Minibinder variants against a Plasmodium ubiquitin-like domain-containing protein

A tyrosine on a short helix, with a glutamate on the neighbouring loop and lysines farther along the helix, was the landmark of this binding site. The target was a ubiquitin-like domain-containing protein from Plasmodium, of which the sequence may represent a single domain. All structures and binding outcomes described here were computed, not measured.

Target sequence: MAHFFKGSISLPMEEDKKNKNIENEEQIKILFHLPNGDIETVYENLSIEVGYLKLKLSKSLQKPYDKFNLLYNNNIMIDPLSIIDIIKAKRESIDIYVNFIE

Starting minibinder, 75 residues: MSPEEKRRLYERSMLQVYELAFELDAFGSVLEDAFELAKEEFGLSDSINEQYVVIAEHPDAFVAILERIKARRAQ

A model of the two together, with the target as the first chain:
Amino acid sequence: MAHFFKGSISLPMEEDKKNKNIENEEQIKILFHLPNGDIETVYENLSIEVGYLKLKLSKSLQKPYDKFNLLYNNNIMIDPLSIIDIIKAKRESIDIYVNFIE
Amino acid sequence: MSPEEKRRLYERSMLQVYELAFELDAFGSVLEDAFELAKEEFGLSDSINEQYVVIAEHPDAFVAILERIKARRAQ
């Protein structure tokens, strides 16, 4: 159900969304372990999809989207899942490993 | 077609959705619009596995959905 924000989408005419999102969603600290050993840290909503997270990292690293995978617990993370689908329970932080592909 | 090839096609089709969402800074709403239009077009359930298969099999239809989303947002 990661794609649906049922409470959030019920407002075509509600005024809210104004966007500031008061803390509408829980965030998690993500530690990206890069192949060179560096760690890049970001904060994301638990509902973010892996594919969108990967796109943002692709732009930050200047690495083509299809030239790396993200791994959690040695498993490749796939695009339609969200972070909460993968970790099953909220956590303060997680470690995601970046594996470059050629 | 193998499962790995279907996964790659899905990823390429969804990348267009993610790029549009990034451009508009509107991840949740663009993604929701894209799946709602895909459900209308293909008569899909809310099952993500069914949606995944259909998106992988119909990438040109997904481009048309993205153009509809852009047009809505231009109003």
């Amino acid at each position: 159900m990661a794609h649906f924000f049922k409470g959030s989408i019920s407002l075509p005419m509600e005024e809210d969304k104004k966007n500031k999102n008061i803390e509408n969603e829980e965030q998690i600290k993500i530690l990206f372990h890069l192949p060179n050993g560096d760690i890049e840290t970001v904060y994301e909503n638990l509902s973010i999809e892996v594919g969108y997270l990967k796109l943002k990292l692709s732009k930050s690293l200047q690495k083509p989207y299809d030239k790396f995978n993200l791994l959690y617990n040695n498993n490749i993370m796939i695009d339609p899942l969200s972070i909460i689908d993968i970790i099953k329970a909220k956590r303060e932080s997680i470690d995601i490993y970046v594996n470059f592909i050629e | 077609m193998s499962p790995e090839e279907k996964r790659r096609l899905y990823e390429r089709s969804m990348l267009q959705v993610y790029e549009l969402a990034f451009e508009l800074d509107a991840f949740g709403s663009v993604l929701e619009d894209a799946f709602e239009l895909a459900k209308e077009e293909f008569g899909l359930s809310d099952s993500i596995n069914e949606q995944y298969v259909v998106i992988a099999e119909h990438p040109d239809a997904f481009v048309a959905i993205l153009e509809r989303i852009k047009a809505r947002r231009a109003q």

The starting binder met the target mainly through helix 1. Its Tyr18 lay against target Gly51 and Tyr52, Phe22 against Tyr52, Lys56 and Lys59, and Leu15 against Tyr65. Binder Phe27, in the following loop, and Leu31, in helix 2, both touched target Glu49. The binder also had a Tyr52 of its own, in helix 3, which rested against target Pro80.

Trial 1. F22D underperformed the starting design in silico. Binder Phe22, in helix 1, had covered target Tyr52, Lys56 and Lys59, and with aspartate there the binder could not be placed reliably. An acid might seem a good partner for lysines, but their long hydrocarbon stems probably suited a broad nonpolar ring better.

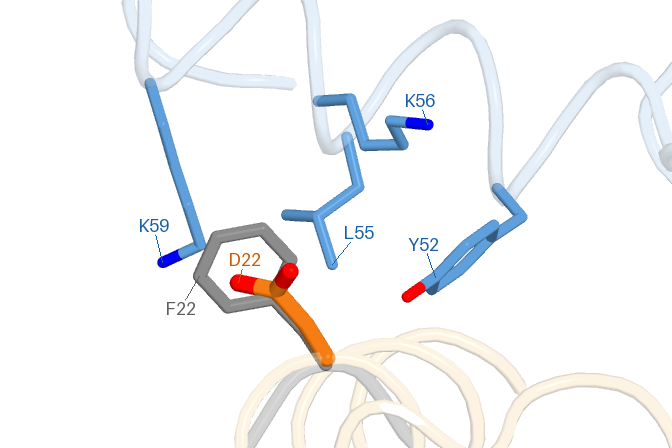
Close-up of F22D near target Tyr52, Lys56 and Lys59, with the old side chain in gray, the new one in orange and target residues in blue. Each close-up shows one of several predicted models, with close polar atoms joined by dashes; some don't hold up in repeat predictions, and the text doesn't count them.

Trial 2. L15V was expected to reduce affinity. Leu15 had reached from binder helix 1 to the ring of target Tyr65, whereas the valine variant had no dependable binding mode. Valine is shorter and less favorable in a helix, and either property could have mattered.

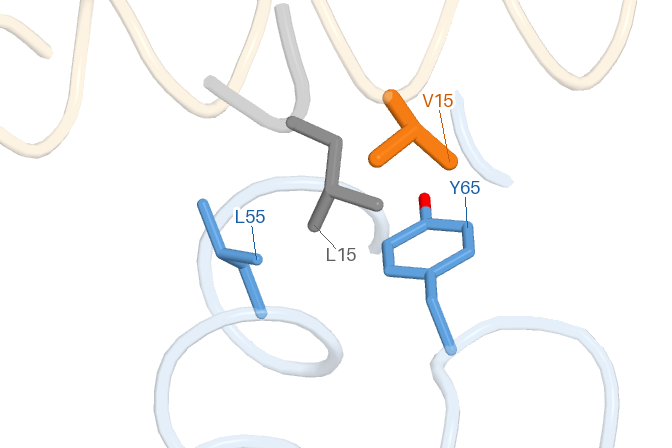
The L15V change beside target Leu55 and Tyr65.

Trial 3. With F27H, the design underperformed in silico. Phe27, in the binder loop after helix 1, had leaned on target Glu49 and Tyr52. Histidine kept a ring there but made it more polar, perhaps weakening the packing while still taking up room. The modelled complex was too uncertain to confirm this.

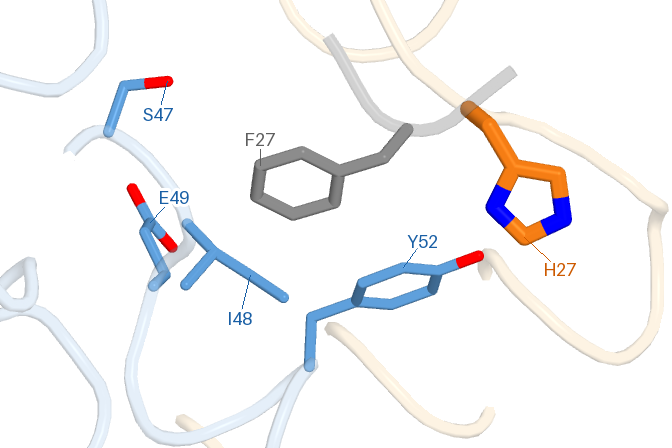
F27H shown with target Ser47, Ile48, Glu49 and Tyr52.

Trial 4. E11H was predicted to reduce affinity. Glu11, in binder helix 1, had pressed against target Asp79, putting like charges close together. Histidine should have eased that repulsion, yet the variant gave no convincing complex, and the contacts did not explain why.

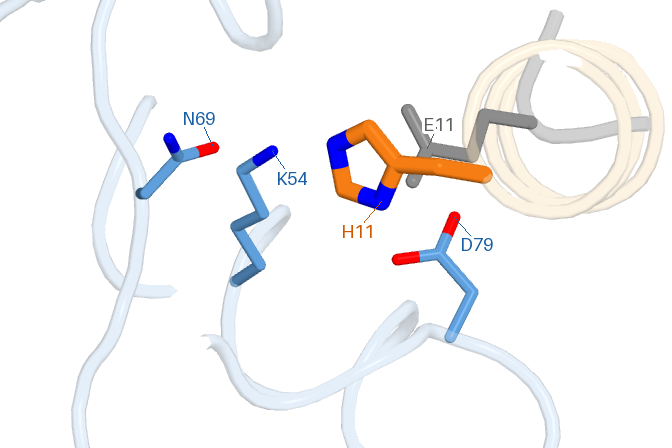
E11H with target Lys54, Asn69 and Asp79.

Trial 5. Shortening an acidic side chain with E19D was expected to reduce affinity. Glu19, in binder helix 1, had lain along target Leu55 and formed a salt bridge with Lys59. With aspartate, the binder's placement became uncertain. Aspartate favors helices less and holds its charge nearer the backbone, which may have been a poor match for the nonpolar Leu55.

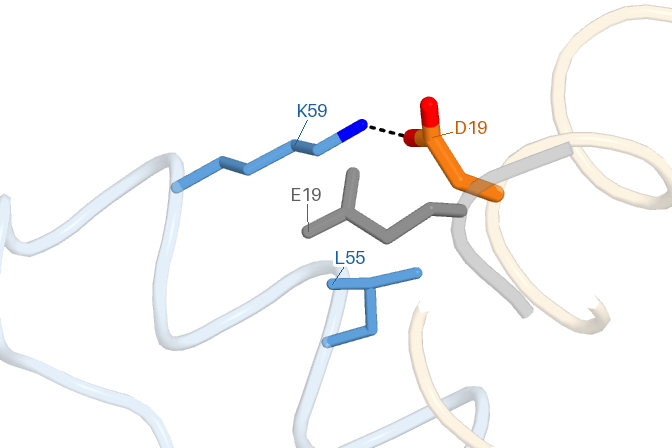
E19D next to target Leu55 and Lys59.

Trial 6. G28Y underperformed in silico. Gly28, at the start of binder helix 2, had made no lasting contact with the target, and the tyrosine variant yielded no trustworthy arrangement. A large, rigid ring may have been hard to accommodate at this turn of the chain.

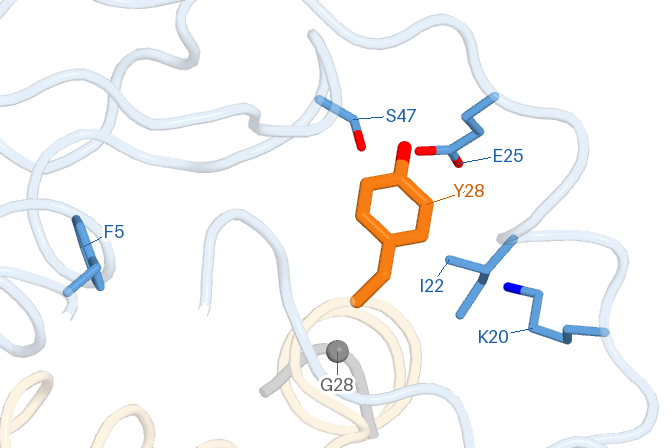
G28Y among target Phe5, Lys20, Ile22, Glu25 and Ser47.

Trial 7. The charge-preserving change R12K was expected to reduce affinity. Arg12, in binder helix 1, had no consistent partner on the target, yet lysine left the docking unresolved. No lost contact accounted for this result.

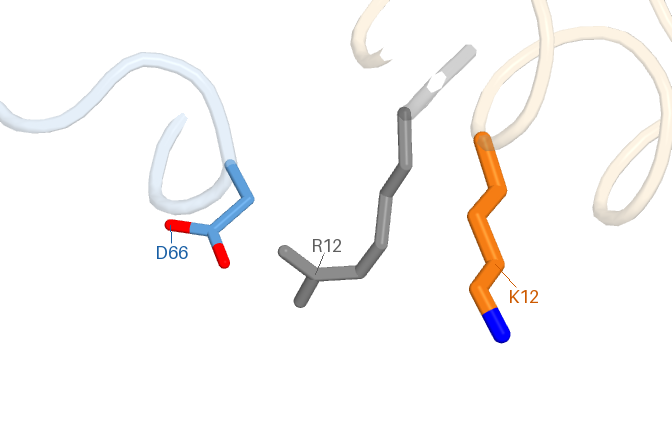
R12K and target Asp66.

Trial 8. E11M underperformed in silico, leaving the start as the best design so far. Methionine removed the negative charge of binder Glu11 beside target Asp79, but no reliable complex emerged. As with histidine, relieving an apparent repulsion was not enough. Since such varied changes had all unsettled the predicted complex, the starting interface was probably marginal.

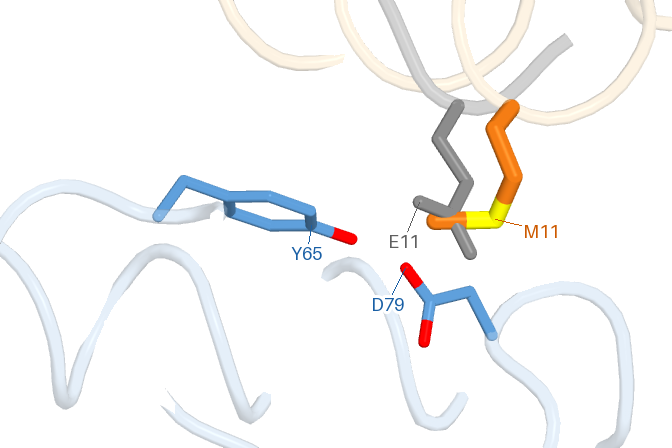
E11M alongside target Tyr65 and Asp79.

Trial 9. F27S outperformed the starting design in silico by a wide margin and was carried forward. Where binder Phe27 had rested on target Glu49 and Tyr52, serine only grazed Tyr52, and the binder settled into a different position. The backbone at binder Ala21 and Phe22 gained hydrogen bonds to target Tyr52, although Phe22 no longer packed against it. Binder Met14 met target Asp79, while Glu11 moved clear of that charge and Tyr18 lost its hydrogen bond to the Asp79 backbone. A small loop residue probably allowed a seating that neither phenylalanine nor histidine permitted.

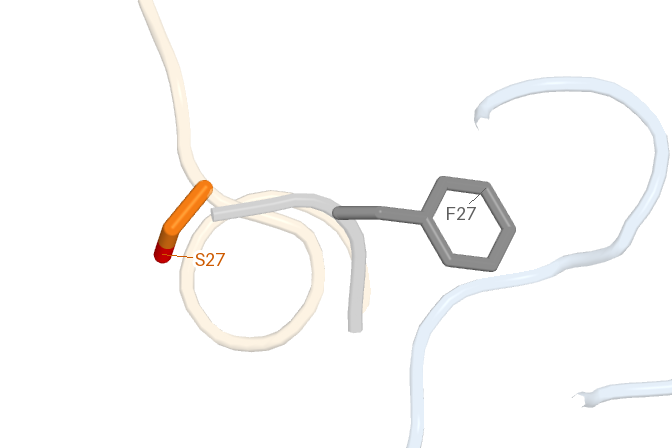
The F27S change in the binder, with no target residue near enough to be drawn.

Trial 10. Y18F, made on the design carrying Ser27, was expected to reduce affinity sharply. Tyr18, in binder helix 1, had nestled against target Glu49, Gly51 and Tyr52 and hydrogen-bonded to Glu49. Phenylalanine kept the ring and lacked only the hydroxyl, yet the binder could no longer be positioned with confidence. This pointed to the hydrogen bond as an anchor.

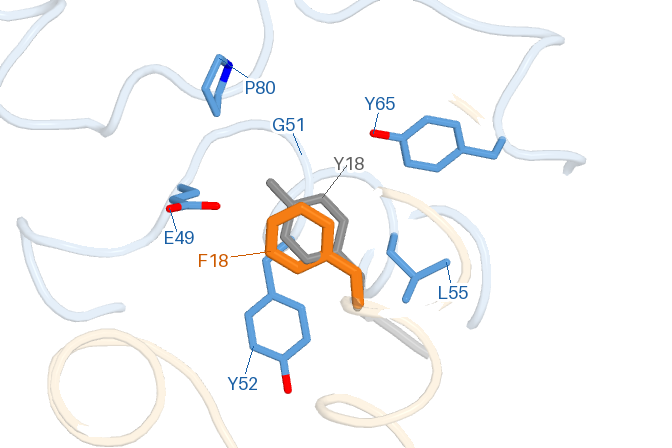
Y18F with target Glu49, Gly51, Tyr52 and nearby residues.

Trial 11. E32T performed about as well in silico as the best design so far and was not kept. Glu32, in binder helix 2, had hydrogen-bonded to target Ser47, and threonine bonded to the backbone of that residue. The binder shifted, bringing its Ser29 against target Asn45. One polar contact appeared to have been traded for another of similar value.

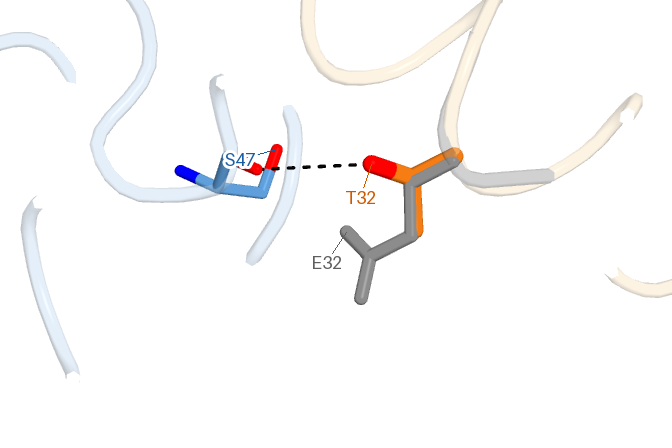
E32T beside target Ser47.

Trial 12. E32R was expected to enhance affinity, and it joined F27S in the best design so far. Binder Arg32 gave up the hydrogen bond to target Ser47 and lay against Asn24 instead. Nearby, the backbone at binder Gly28 and Ser29 gained hydrogen bonds to target Asn45, with Ser29 also fitting against it. The benefit plausibly came from this closer engagement of helix 2, and a positive charge may also have suited the glutamate-rich stretch around target Asn24.

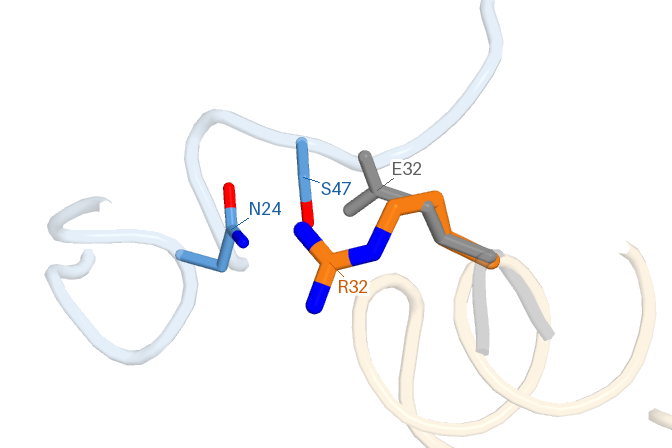
E32R with target Asn24 and Ser47.

Trial 13. S29Y greatly underperformed the best design so far in silico. Ser29, in binder helix 2, had hydrogen-bonded to target Glu25 and held Asn45 through both side chain and backbone. The tyrosine variant had no well-defined binding mode. Its hydroxyl sits at the end of a bulky ring, which probably could not fit this compact polar network.

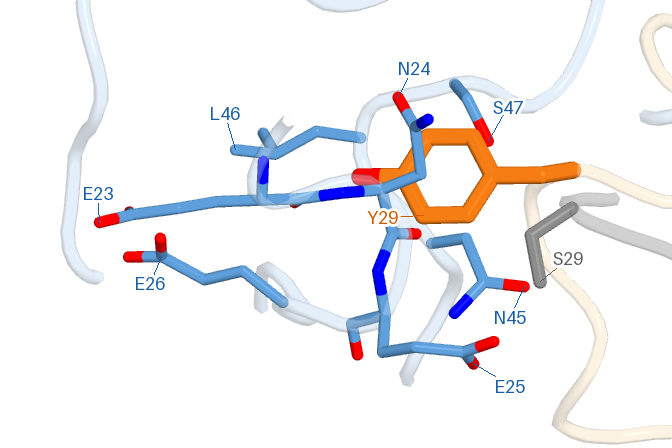
S29Y amid target Asn24, Glu25, Asn45 and their neighbours.

Trial 14. G28M left predicted affinity essentially unchanged and was not carried forward. Binder Gly28 had offered a backbone hydrogen bond to target Asn45, whereas methionine lay across Ile48 and Glu49. As the binder moved, its Arg32 gained a salt bridge with target Glu49 and a hydrogen bond to the Ser47 backbone, but its Ser29 lost hold of Asn45. Gains and losses seemed to cancel. Methionine's flexibility may explain why it was tolerated when tyrosine was not, though tyrosine was tried in an earlier design.

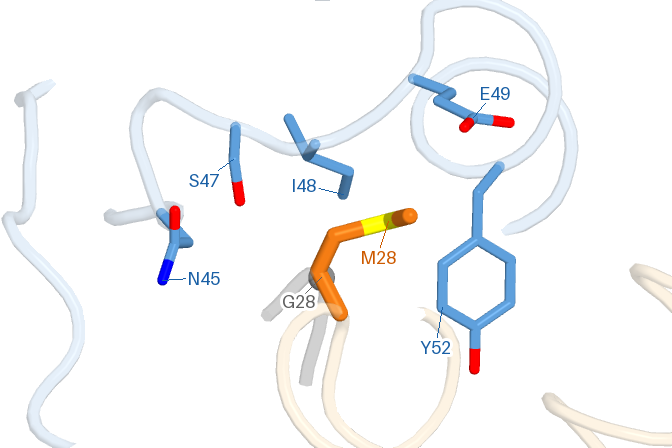
G28M near target Asn45, Ser47, Ile48, Glu49 and Tyr52.

Trial 15. For A21R, a large reduction in affinity was predicted. Ala21, in binder helix 1, had sat against target Tyr52 and hydrogen-bonded to it through the backbone. Arginine still touched that ring and added a salt bridge with target Glu49, but the binder was displaced. The backbone bonds from binder positions 21, 22 and 26 to target Tyr52 disappeared, as did the bond from binder Tyr18 to Glu49. The new charge pair apparently could not repay the loss of this close fit.

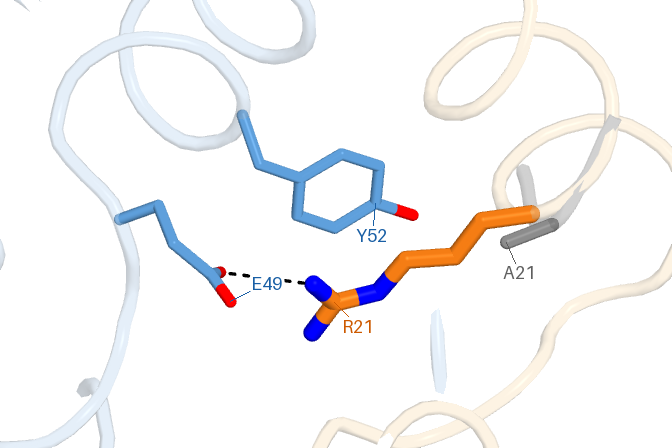
A21R with target Glu49 and Tyr52.

Trial 16. E19V roughly matched the best design so far in silico, and glutamate was retained. Valine lost the salt bridge from binder Glu19 to target Lys59 and only brushed Leu55, while binder Phe22 picked up contact with Leu55. The salt bridge therefore seemed dispensable in this design. The earlier setback with aspartate may have reflected its short, charged side chain or a less forgiving starting interface.

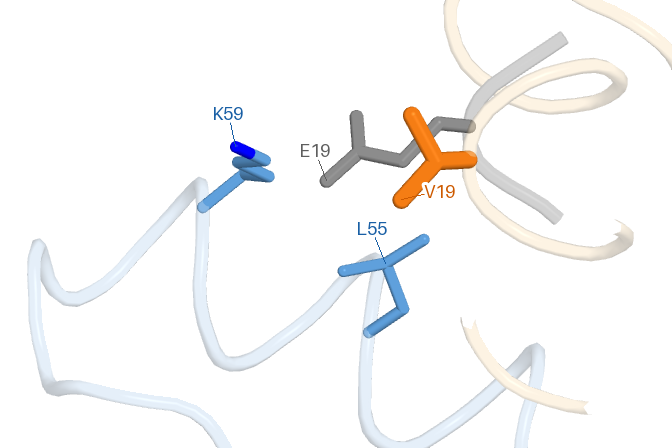
E19V beside target Leu55 and Lys59.

Trial 17. Y18Q underperformed heavily in silico. Glutamine could in principle have hydrogen-bonded to target Glu49, but it lacked the ring that binder Tyr18 laid over Gly51 and Tyr52, and no credible complex was obtained. Taken with Y18F, this suggested that the position needed both ring and hydroxyl.

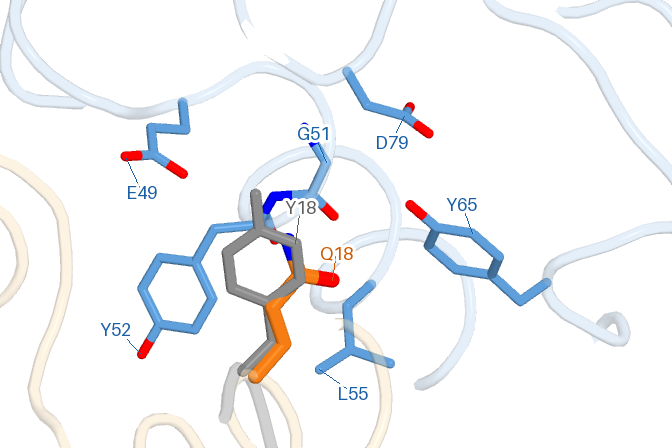
Y18Q with target Glu49, Gly51, Tyr52 and surrounding residues.

The best design overall carried F27S and E32R. It far outperformed the start in silico, and its interface was predicted with confidence.

Final sequence: MSPEEKRRLYERSMLQVYELAFELDASGSVLRDAFELAKEEFGLSDSINEQYVVIAEHPDAFVAILERIKARRAQ

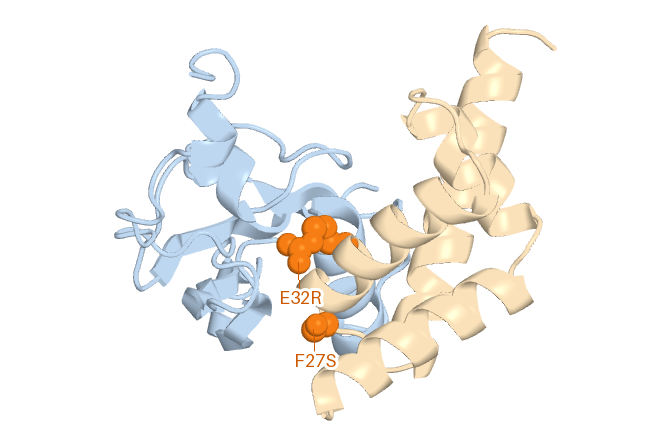
The whole final complex, with the target in pale blue, the binder in pale orange and the side chains that differ from the start as orange spheres.

The predictions favored a binder fitted closely around target Tyr52 and Glu49. Binder position 18 called for tyrosine, with its ring on the target helix and its hydroxyl at Glu49. A small alanine at 21 and serine at 27 appeared to let the end of helix 1 and the following loop hydrogen-bond to target Tyr52 through their backbone. On the flanks, binder Leu15 against target Tyr65 and Phe22 against Lys56 and Lys59 were preferred to the smaller replacements tried, although those comparisons were made only in the starting design.

A polar patch around target Asn24, Glu25 and Asn45 complemented this core. Here the predictions favored serine at binder position 29 and arginine at 32. In the final model, binder Ser27 also hydrogen-bonded to target Asn45 and binder Arg73 paired with Glu25, while the binder's own Tyr52 hydrogen-bonded to target Glu49. Binder positions 19 and 28 tolerated valine and methionine, respectively, without benefit. The changes to avoid, by these predictions, were bulky side chains at 21, 27 or 29, loss of either the ring or the hydroxyl at 18, and a salt bridge gained at the expense of the hydrogen bonds around target Tyr52.